# Mutations in a minibinder designed against a Nocardia protein

Target, a protein-tyrosine-phosphatase-like N-terminal domain-containing protein from Nocardia (possibly a single domain of it): MTDSPVDSDRQYSDLTLDQQLALRAAADRLTEEFAGVARENVVNDLLHAAYDHIADHANFDNFVPLLAERYTRELLHAADEQRTGGRSTTDA

Starting minibinder, 85 residues: SLSDSEKKDLIVKFLMGKLESITPDTIDSITDEGLRRLKSFGISRRMWRLAAKYLLEAKLAGNSDRKIRALLAPIANVAIAANNN

Predicted complex (target, then binder):
């Protein structure tokens, strides 16, 4: 069925170059922004899962990386609040 | 006590068990149930609510159970990892 070495049906090898670059850039931004909250592999796992979820039913494929980044940022922000005790500070 | 992997599995199992009953009107009750039943995991109400929200969105999008679990697993992982910081 698939030529991928992974059993997951989430494969990014078919993405356009523009989509691959957008996801790489999003992962870099999130990893930097949430350093100390989540490690790079956790950020990547969230971003790819959000992308796959959104892409399955997206009407406008070129917006999917931005939406995936937004979903991931919401989760990472909540994780950061959980780690800092849920403070509503100006730096949040 | 439970390992991080076991905690992650229980979070995903809990949320998948709510898949049939989740609606926009039950998100808060499901959130509060997760917070209550898995209280010792230290997961915030906001994190539980986001997990429930994304469960509902995946249900409404027609995602398969496998894709829903694939979405929930990294969410559970980040919730546990943030607590272990």
């Amino acid at each position: 069925m698939t030529d991928s070495p992974v059993d997951s049906d989430r494969q990014y090898s078919d993405l356009t170059l523009d989509q691959q670059l957008a996801l790489r850039a999003a992962a870099d931004r999130l990893t930097e922004e949430f350093a100390g909250v989540a490690r790079e592999n956790v950020v990547n796992d969230l971003l790819h899962a959000a992308y796959d979820h959104i892409a399955d039913h997206a009407n406008f494929d070129n917006f999917v990386p931005l939406l995936a980044e937004r979903y991931t940022r919401e989760l990472l922000h909540a994780a950061d609040e959980q780690r800092t005790g849920g403070r509503s500070t100006t730096d949040a | 006590s439970l390992s991080d992997s076991e905690k992650k599995d229980l979070i995903v199992k809990f949320l998948m068990g709510k898949l049939e009953s989740i609606t926009p009107d039950t998100i808060d009750s499901i959130t509060d149930e997760g917070l209550r039943r898995l209280k010792s995991f230290g997961i915030s109400r906001r994190m539980w609510r986001l997990a429930a929200k994304y469960l509902l969105e995946a249900k409404l999008a027609g995602n398969s159970d496998r894709k829903i679990r694939a979405l929930l697993a990294p969410i559970a992982n980040v919730a546990i990892a943030a607590n272990n910081n």

The site was a mostly helical target surface, running from V42 to H57 and from Y71 to R83. The binder met it chiefly through helices 3 and 4. All structures and binding outcomes described here were computed, not measured in experiments. Each round tested a mutation against the parent, the best design up to that point.

## Round 1: N63S

Binder N63, in the loop between helices 3 and 4, hydrogen-bonded to target H53 and H57. The serine variant was predicted to bind much more tightly and became the parent. S63 only grazed H57, and binder Y54 lost its hydrogen bond to the target Y71 backbone. These losses did not explain the gain; a smaller residue may have let the loop settle more comfortably.

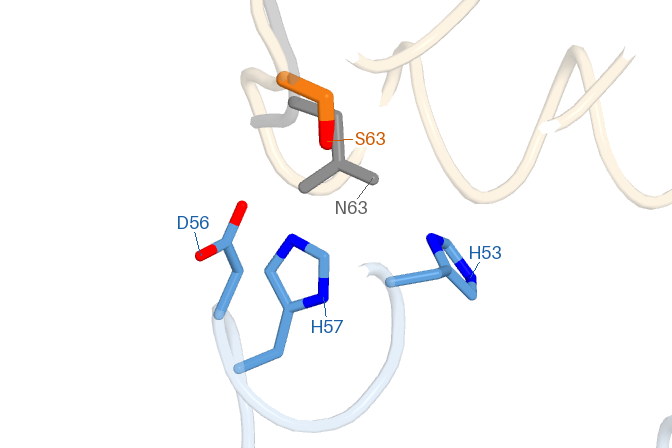
N63S beside target H53, D56 and H57, with the old side chain gray, the new one orange and target residues blue. Only one of the repeated predictions is pictured each time, with dashes for its possible hydrogen bonds; only those that persist from model to model count as bonds in the text.

## Round 2: L50F

In helix 3, binder L50 rested against target E74 and L75. Computed binding went down sharply with phenylalanine, and leucine stayed. No reliable pose emerged, so the idea that the rigid ring was too bulky for this spot remained an inference.

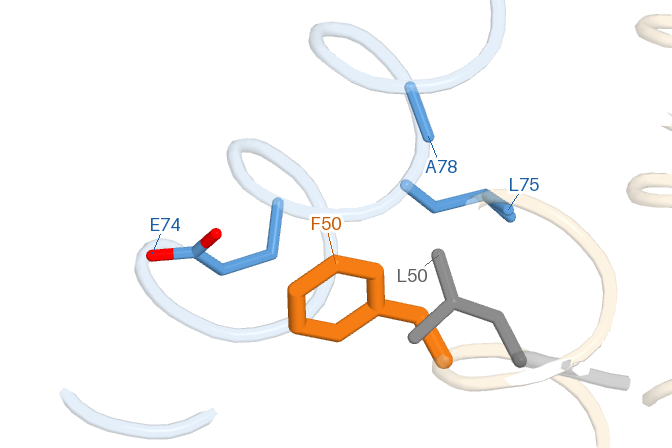
L50F with target E74, L75 and A78.

## Round 3: I68T

Binder I68, in helix 4, had no consistent contact with the target. Threonine left computed binding about the same and was not adopted. It also stayed off the interface, which probably explained the tolerance for a smaller, polar residue.

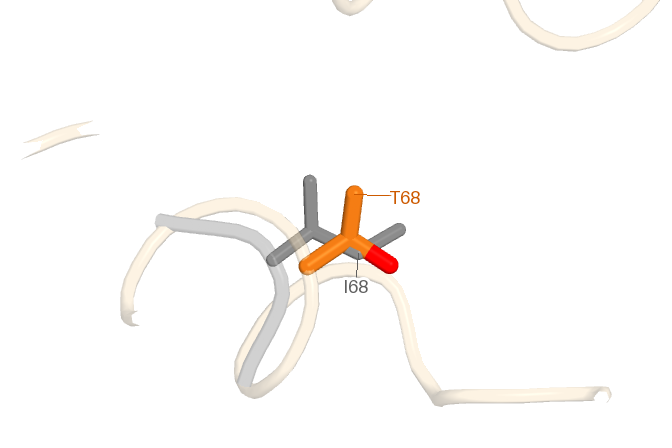
I68T, with no target residue near enough to draw.

## Round 4: F41L

Binder F41 lay in helix 2, without lasting target contact. With leucine, the design was predicted to bind more tightly, and the mutation was carried forward. L41 made no steady contact either, and binder S44 lost a hydrogen bond to target Q82. Any benefit was presumably indirect, perhaps through packing within the binder.

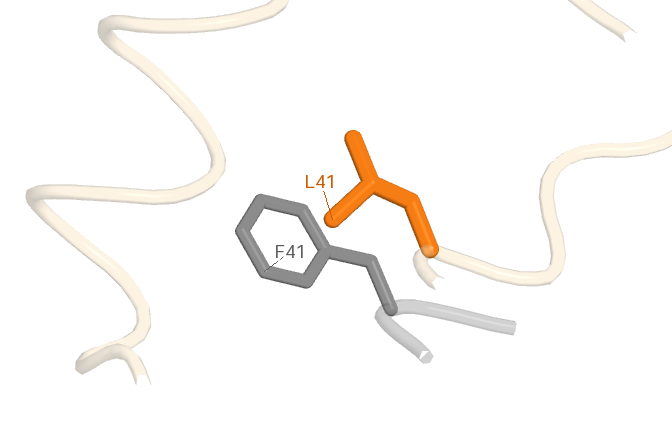
F41L, with no target residue within drawing range.

## Round 5: M47N

From helix 3, binder M47 covered target L75, A78 and A79. Asparagine lowered computed binding greatly and was discarded. N47 still touched A78 and hydrogen-bonded to target Q82, but no longer reached L75 or A79. New hydrogen bonds, here and from binder S44 and S63, apparently could not replace methionine's fit on this nonpolar patch.

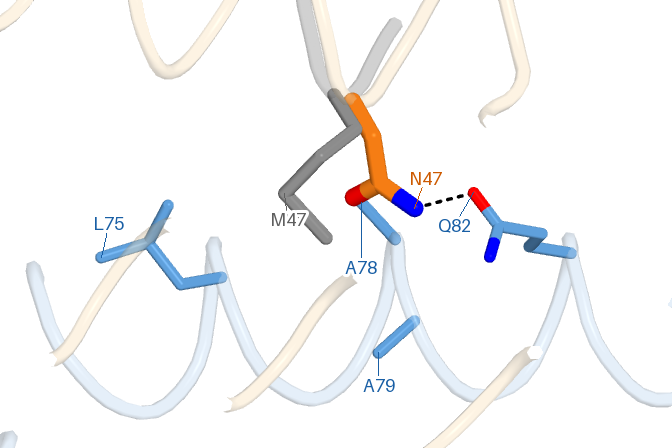
M47N with target L75, A78, A79 and Q82.

## Round 6: M47I

The same methionine, lying over target L75, A78 and A79, was changed to isoleucine. This variant was predicted to bind much more weakly, so M47 remained. I47 kept those partners and added target Q82, but binder V78 shifted from target V42 and L46 toward L75 and L76, and binder Y54 left L75. Hydrophobicity alone seemed insufficient: both substitutions suggested a need for methionine's long, flexible, unbranched chain.

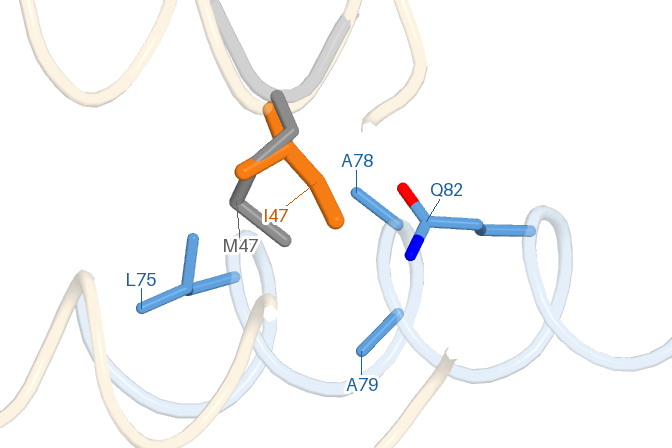
M47I with target L75, A78, A79 and Q82.

## Round 7: G42L

Binder G42, a loop residue, made only glancing contact with target Q82. Computed binding fell steeply with leucine, and glycine was retained. The leucine gained no real contact, while binder A79 and N83 lost their hydrogen bonds to Q82. Glycine may have allowed a backbone turn that leucine could not easily adopt.

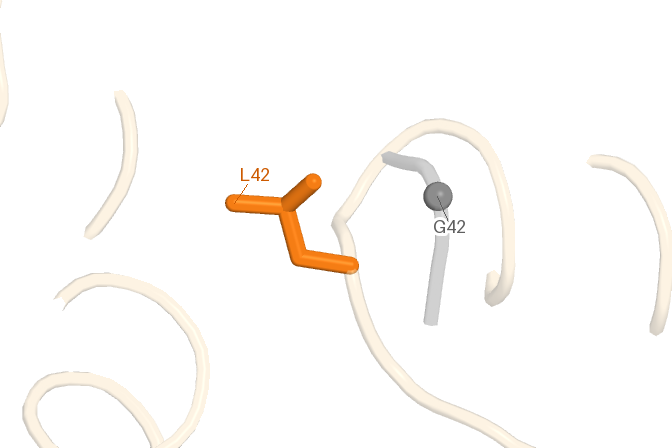
G42L, with no target residue close enough to show.

## Round 8: A79M

Binder A79, in helix 4, hydrogen-bonded through its backbone to target Q82. The methionine variant was predicted to bind far more weakly and was dropped. M79 merely brushed Q82, the backbone bond was gone, and binder V78 left target V42. The longer side chain probably disturbed the close approach of the helix.

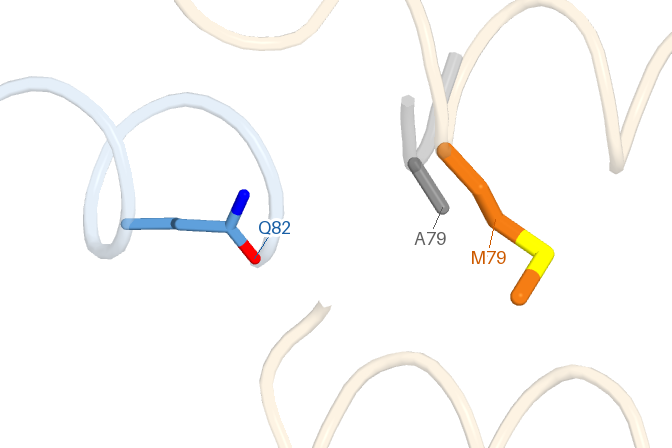
A79M with target Q82.

## Round 9: A82L

Near the end of helix 4, binder A82 sat against target A79. Leucine brought computed binding down and was not kept. It additionally reached target V37 and A38, but binder V78 lost target V42 and binder N83 lost its hydrogen bond to Q82. The extra bulk may have cost more in fit than it added in contact.

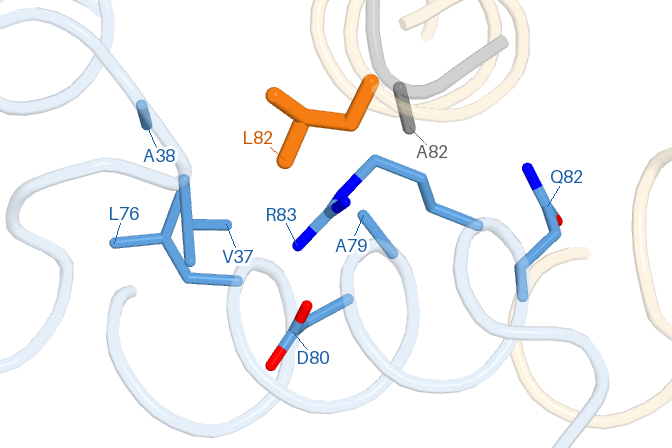
A82L among target V37, A38, L76, A79, D80, Q82 and R83.

## Round 10: K67E

Binder K67, in helix 4, formed a salt bridge with target D56. Reversing the charge gave a large drop in computed binding, and the parent stood. E67 placed a carboxylate beside that of D56, most likely turning attraction into repulsion.

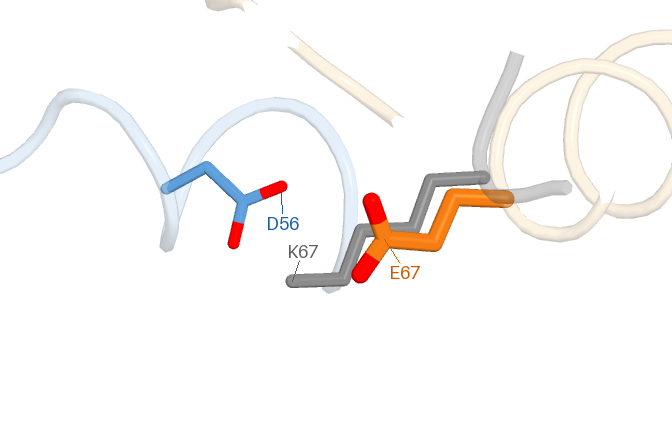
K67E with target D56.

## Round 11: A82I

Binder A82, the alanine against target A79, was next replaced by isoleucine. The design was predicted to bind more weakly, so alanine stayed. I82 touched target V37, A38, A79 and R83. As with leucine, broader contact brought no benefit, suggesting that a small residue seated this end of the helix better.

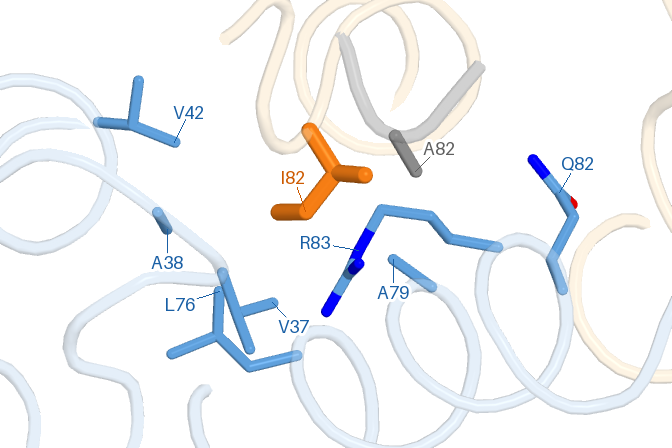
A82I among target V37, A38, V42, L76, A79, Q82 and R83.

## Round 12: E57W

In the parent, binder E57 in helix 3 hydrogen-bonded to target H53 and Y71. Computed binding went far down with tryptophan, which was rejected. The complex could not be placed with confidence. Plausibly, the large ring crowded a polar spot while removing the carboxylate that accepted those bonds.

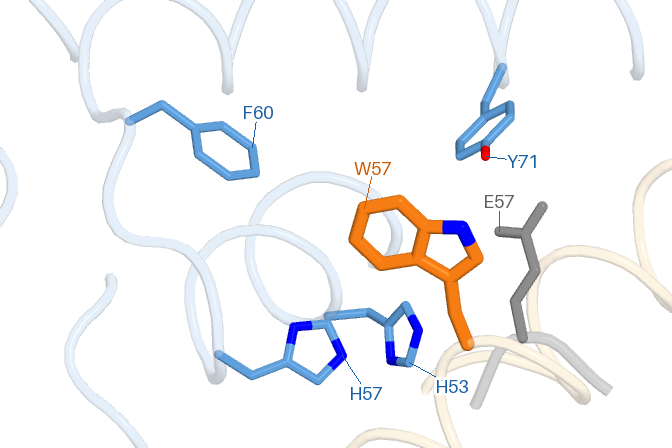
E57W with target H53, H57, F60 and Y71.

## Round 13: A79K

Binder A79, whose backbone bonded to target Q82, was changed to lysine. The variant was predicted to bind much more weakly and was set aside. It gave no dependable pose to inspect. Because uncharged methionine had also fared poorly, size seemed a likelier cause than charge alone.

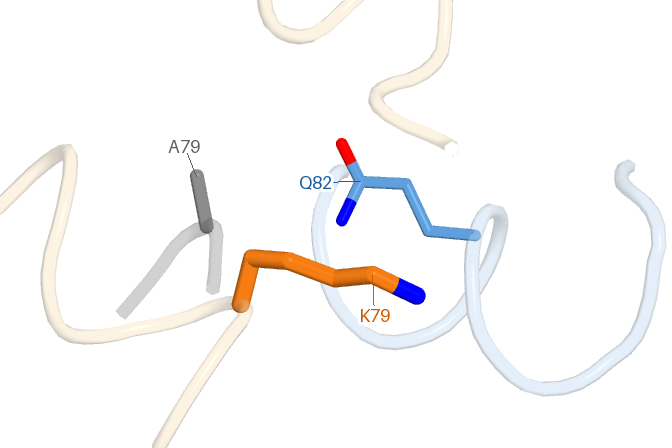
A79K with target Q82.

## Round 14: P74A

Binder P74, in helix 4, lay against target D45, L46 and A49. Computed binding was essentially unchanged with alanine, and the parent kept proline. A74 retained only L46, but binder V78 gained target L76, binder A81 reached target A38, and binder N85 hydrogen-bonded to the target V37 backbone. These gains may have offset the losses.

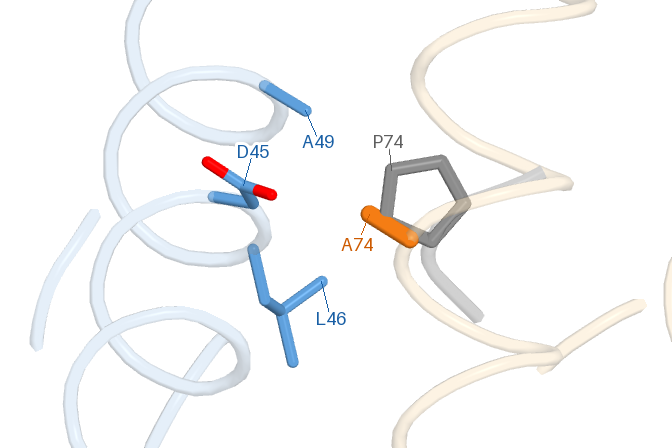
P74A with target D45, L46 and A49.

## Round 15: A70N

Binder A70, also in helix 4, just skimmed target A49. Asparagine made no clear difference to computed binding and was not carried forward. N70 was equally peripheral, so its amide probably had nothing to engage.

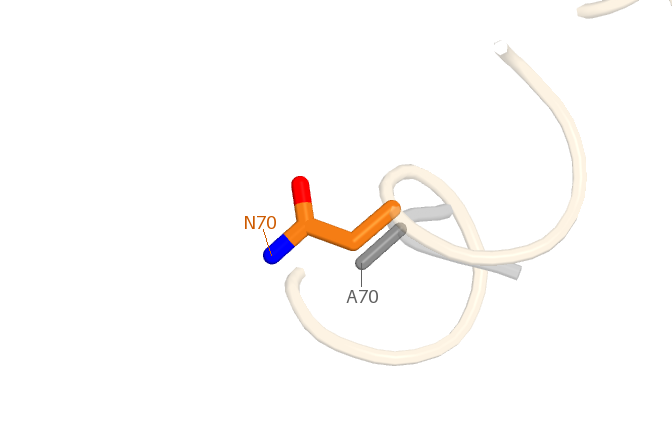
A70N, with no target residue near enough to include.

## Round 16: I43E

Binder I43, in the loop before helix 3, had only marginal contact with target Q82. With glutamate, computed binding went down heavily, and isoleucine was kept. E43 remained marginal, but the hydrogen bonds to Q82 from the binder S44 backbone and from binder N83 disappeared. A charge in place of a hydrophobic side chain may have unsettled the loop.

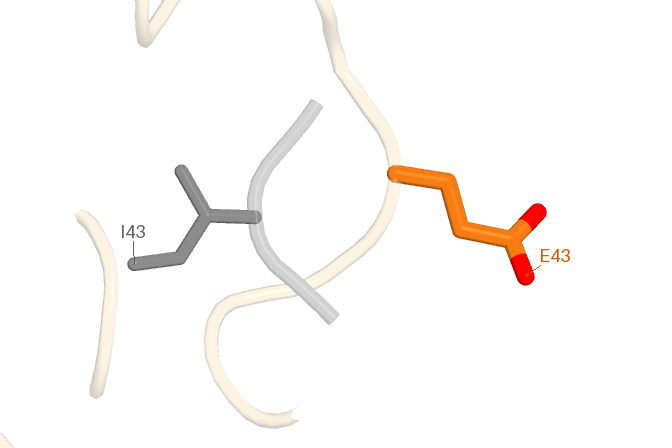
I43E, with the old binder laid onto the new pose and no target residue close enough to draw.

## Round 17: Y54S

Binder Y54, in helix 3, pressed against target Y71 and L75 and hydrogen-bonded to target E74. The serine variant was predicted to bind more tightly and replaced the parent. S54 hydrogen-bonded to Y71, binder E57 lost its own bond to that tyrosine, and binder V78 gained target L76. Removing the ring may have let the helices sit more snugly, although the L76 contact had also appeared in variants with weaker computed binding.

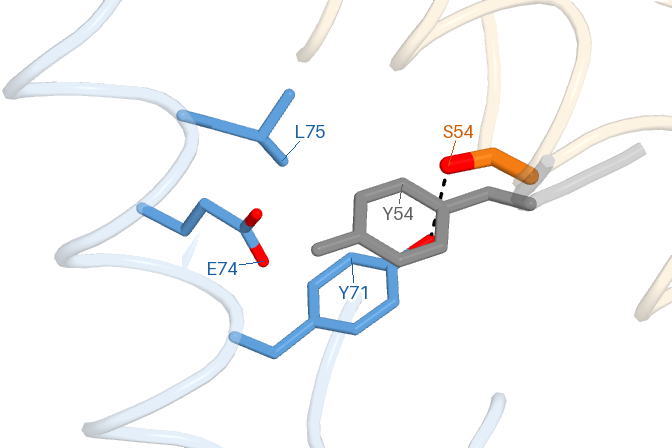
Y54S with target Y71, E74 and L75.

## The final design

The best design overall carried F41L/Y54S/N63S. It was predicted to bind much more tightly than the starting design, with a confidently modelled interface.

Final sequence: SLSDSEKKDLIVKFLMGKLESITPDTIDSITDEGLRRLKSLGISRRMWRLAAKSLLEAKLAGSSDRKIRALLAPIANVAIAANNN

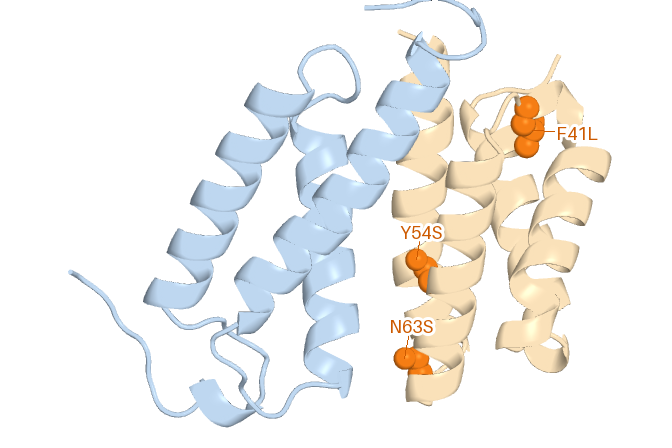
The whole final complex, with the target pale blue, the binder pale orange and side chains that differ from the start as orange spheres.

## What this target wants from a binder

The predictions favored a closely fitted nonpolar center. Binder M47 and L50 covered the target helix around L75, and I75 also met that leucine. Binder L71, P74 and V78 lined the target stretch from V42 to H53. Methionine was preferred at 47 over polar or branched replacements, and leucine at 50 over phenylalanine. Position 74 tolerated alanine, while L71, I75 and V78 were not varied.

Around this center, the models favored a positive charge at binder 67, opposite target D56, and glutamate over tryptophan at 57, though the latter was tested only before Y54S. Binder R46, also never varied, paired with target E81 and H77. Target Q82 was held by the backbones of binder S44 and A79 and by binder N83, and several large drops in computed binding coincided with losing such bonds.

Small side chains were favored at binder 54 and 63 (serine) and at 79 and 82 (alanine). Away from the main contacts, the predictions preferred leucine at 41, glycine at 42 and isoleucine at 43. They argued against a negative charge facing D56, against disturbing the loop near Q82, and against adding bulk merely to touch more of the target.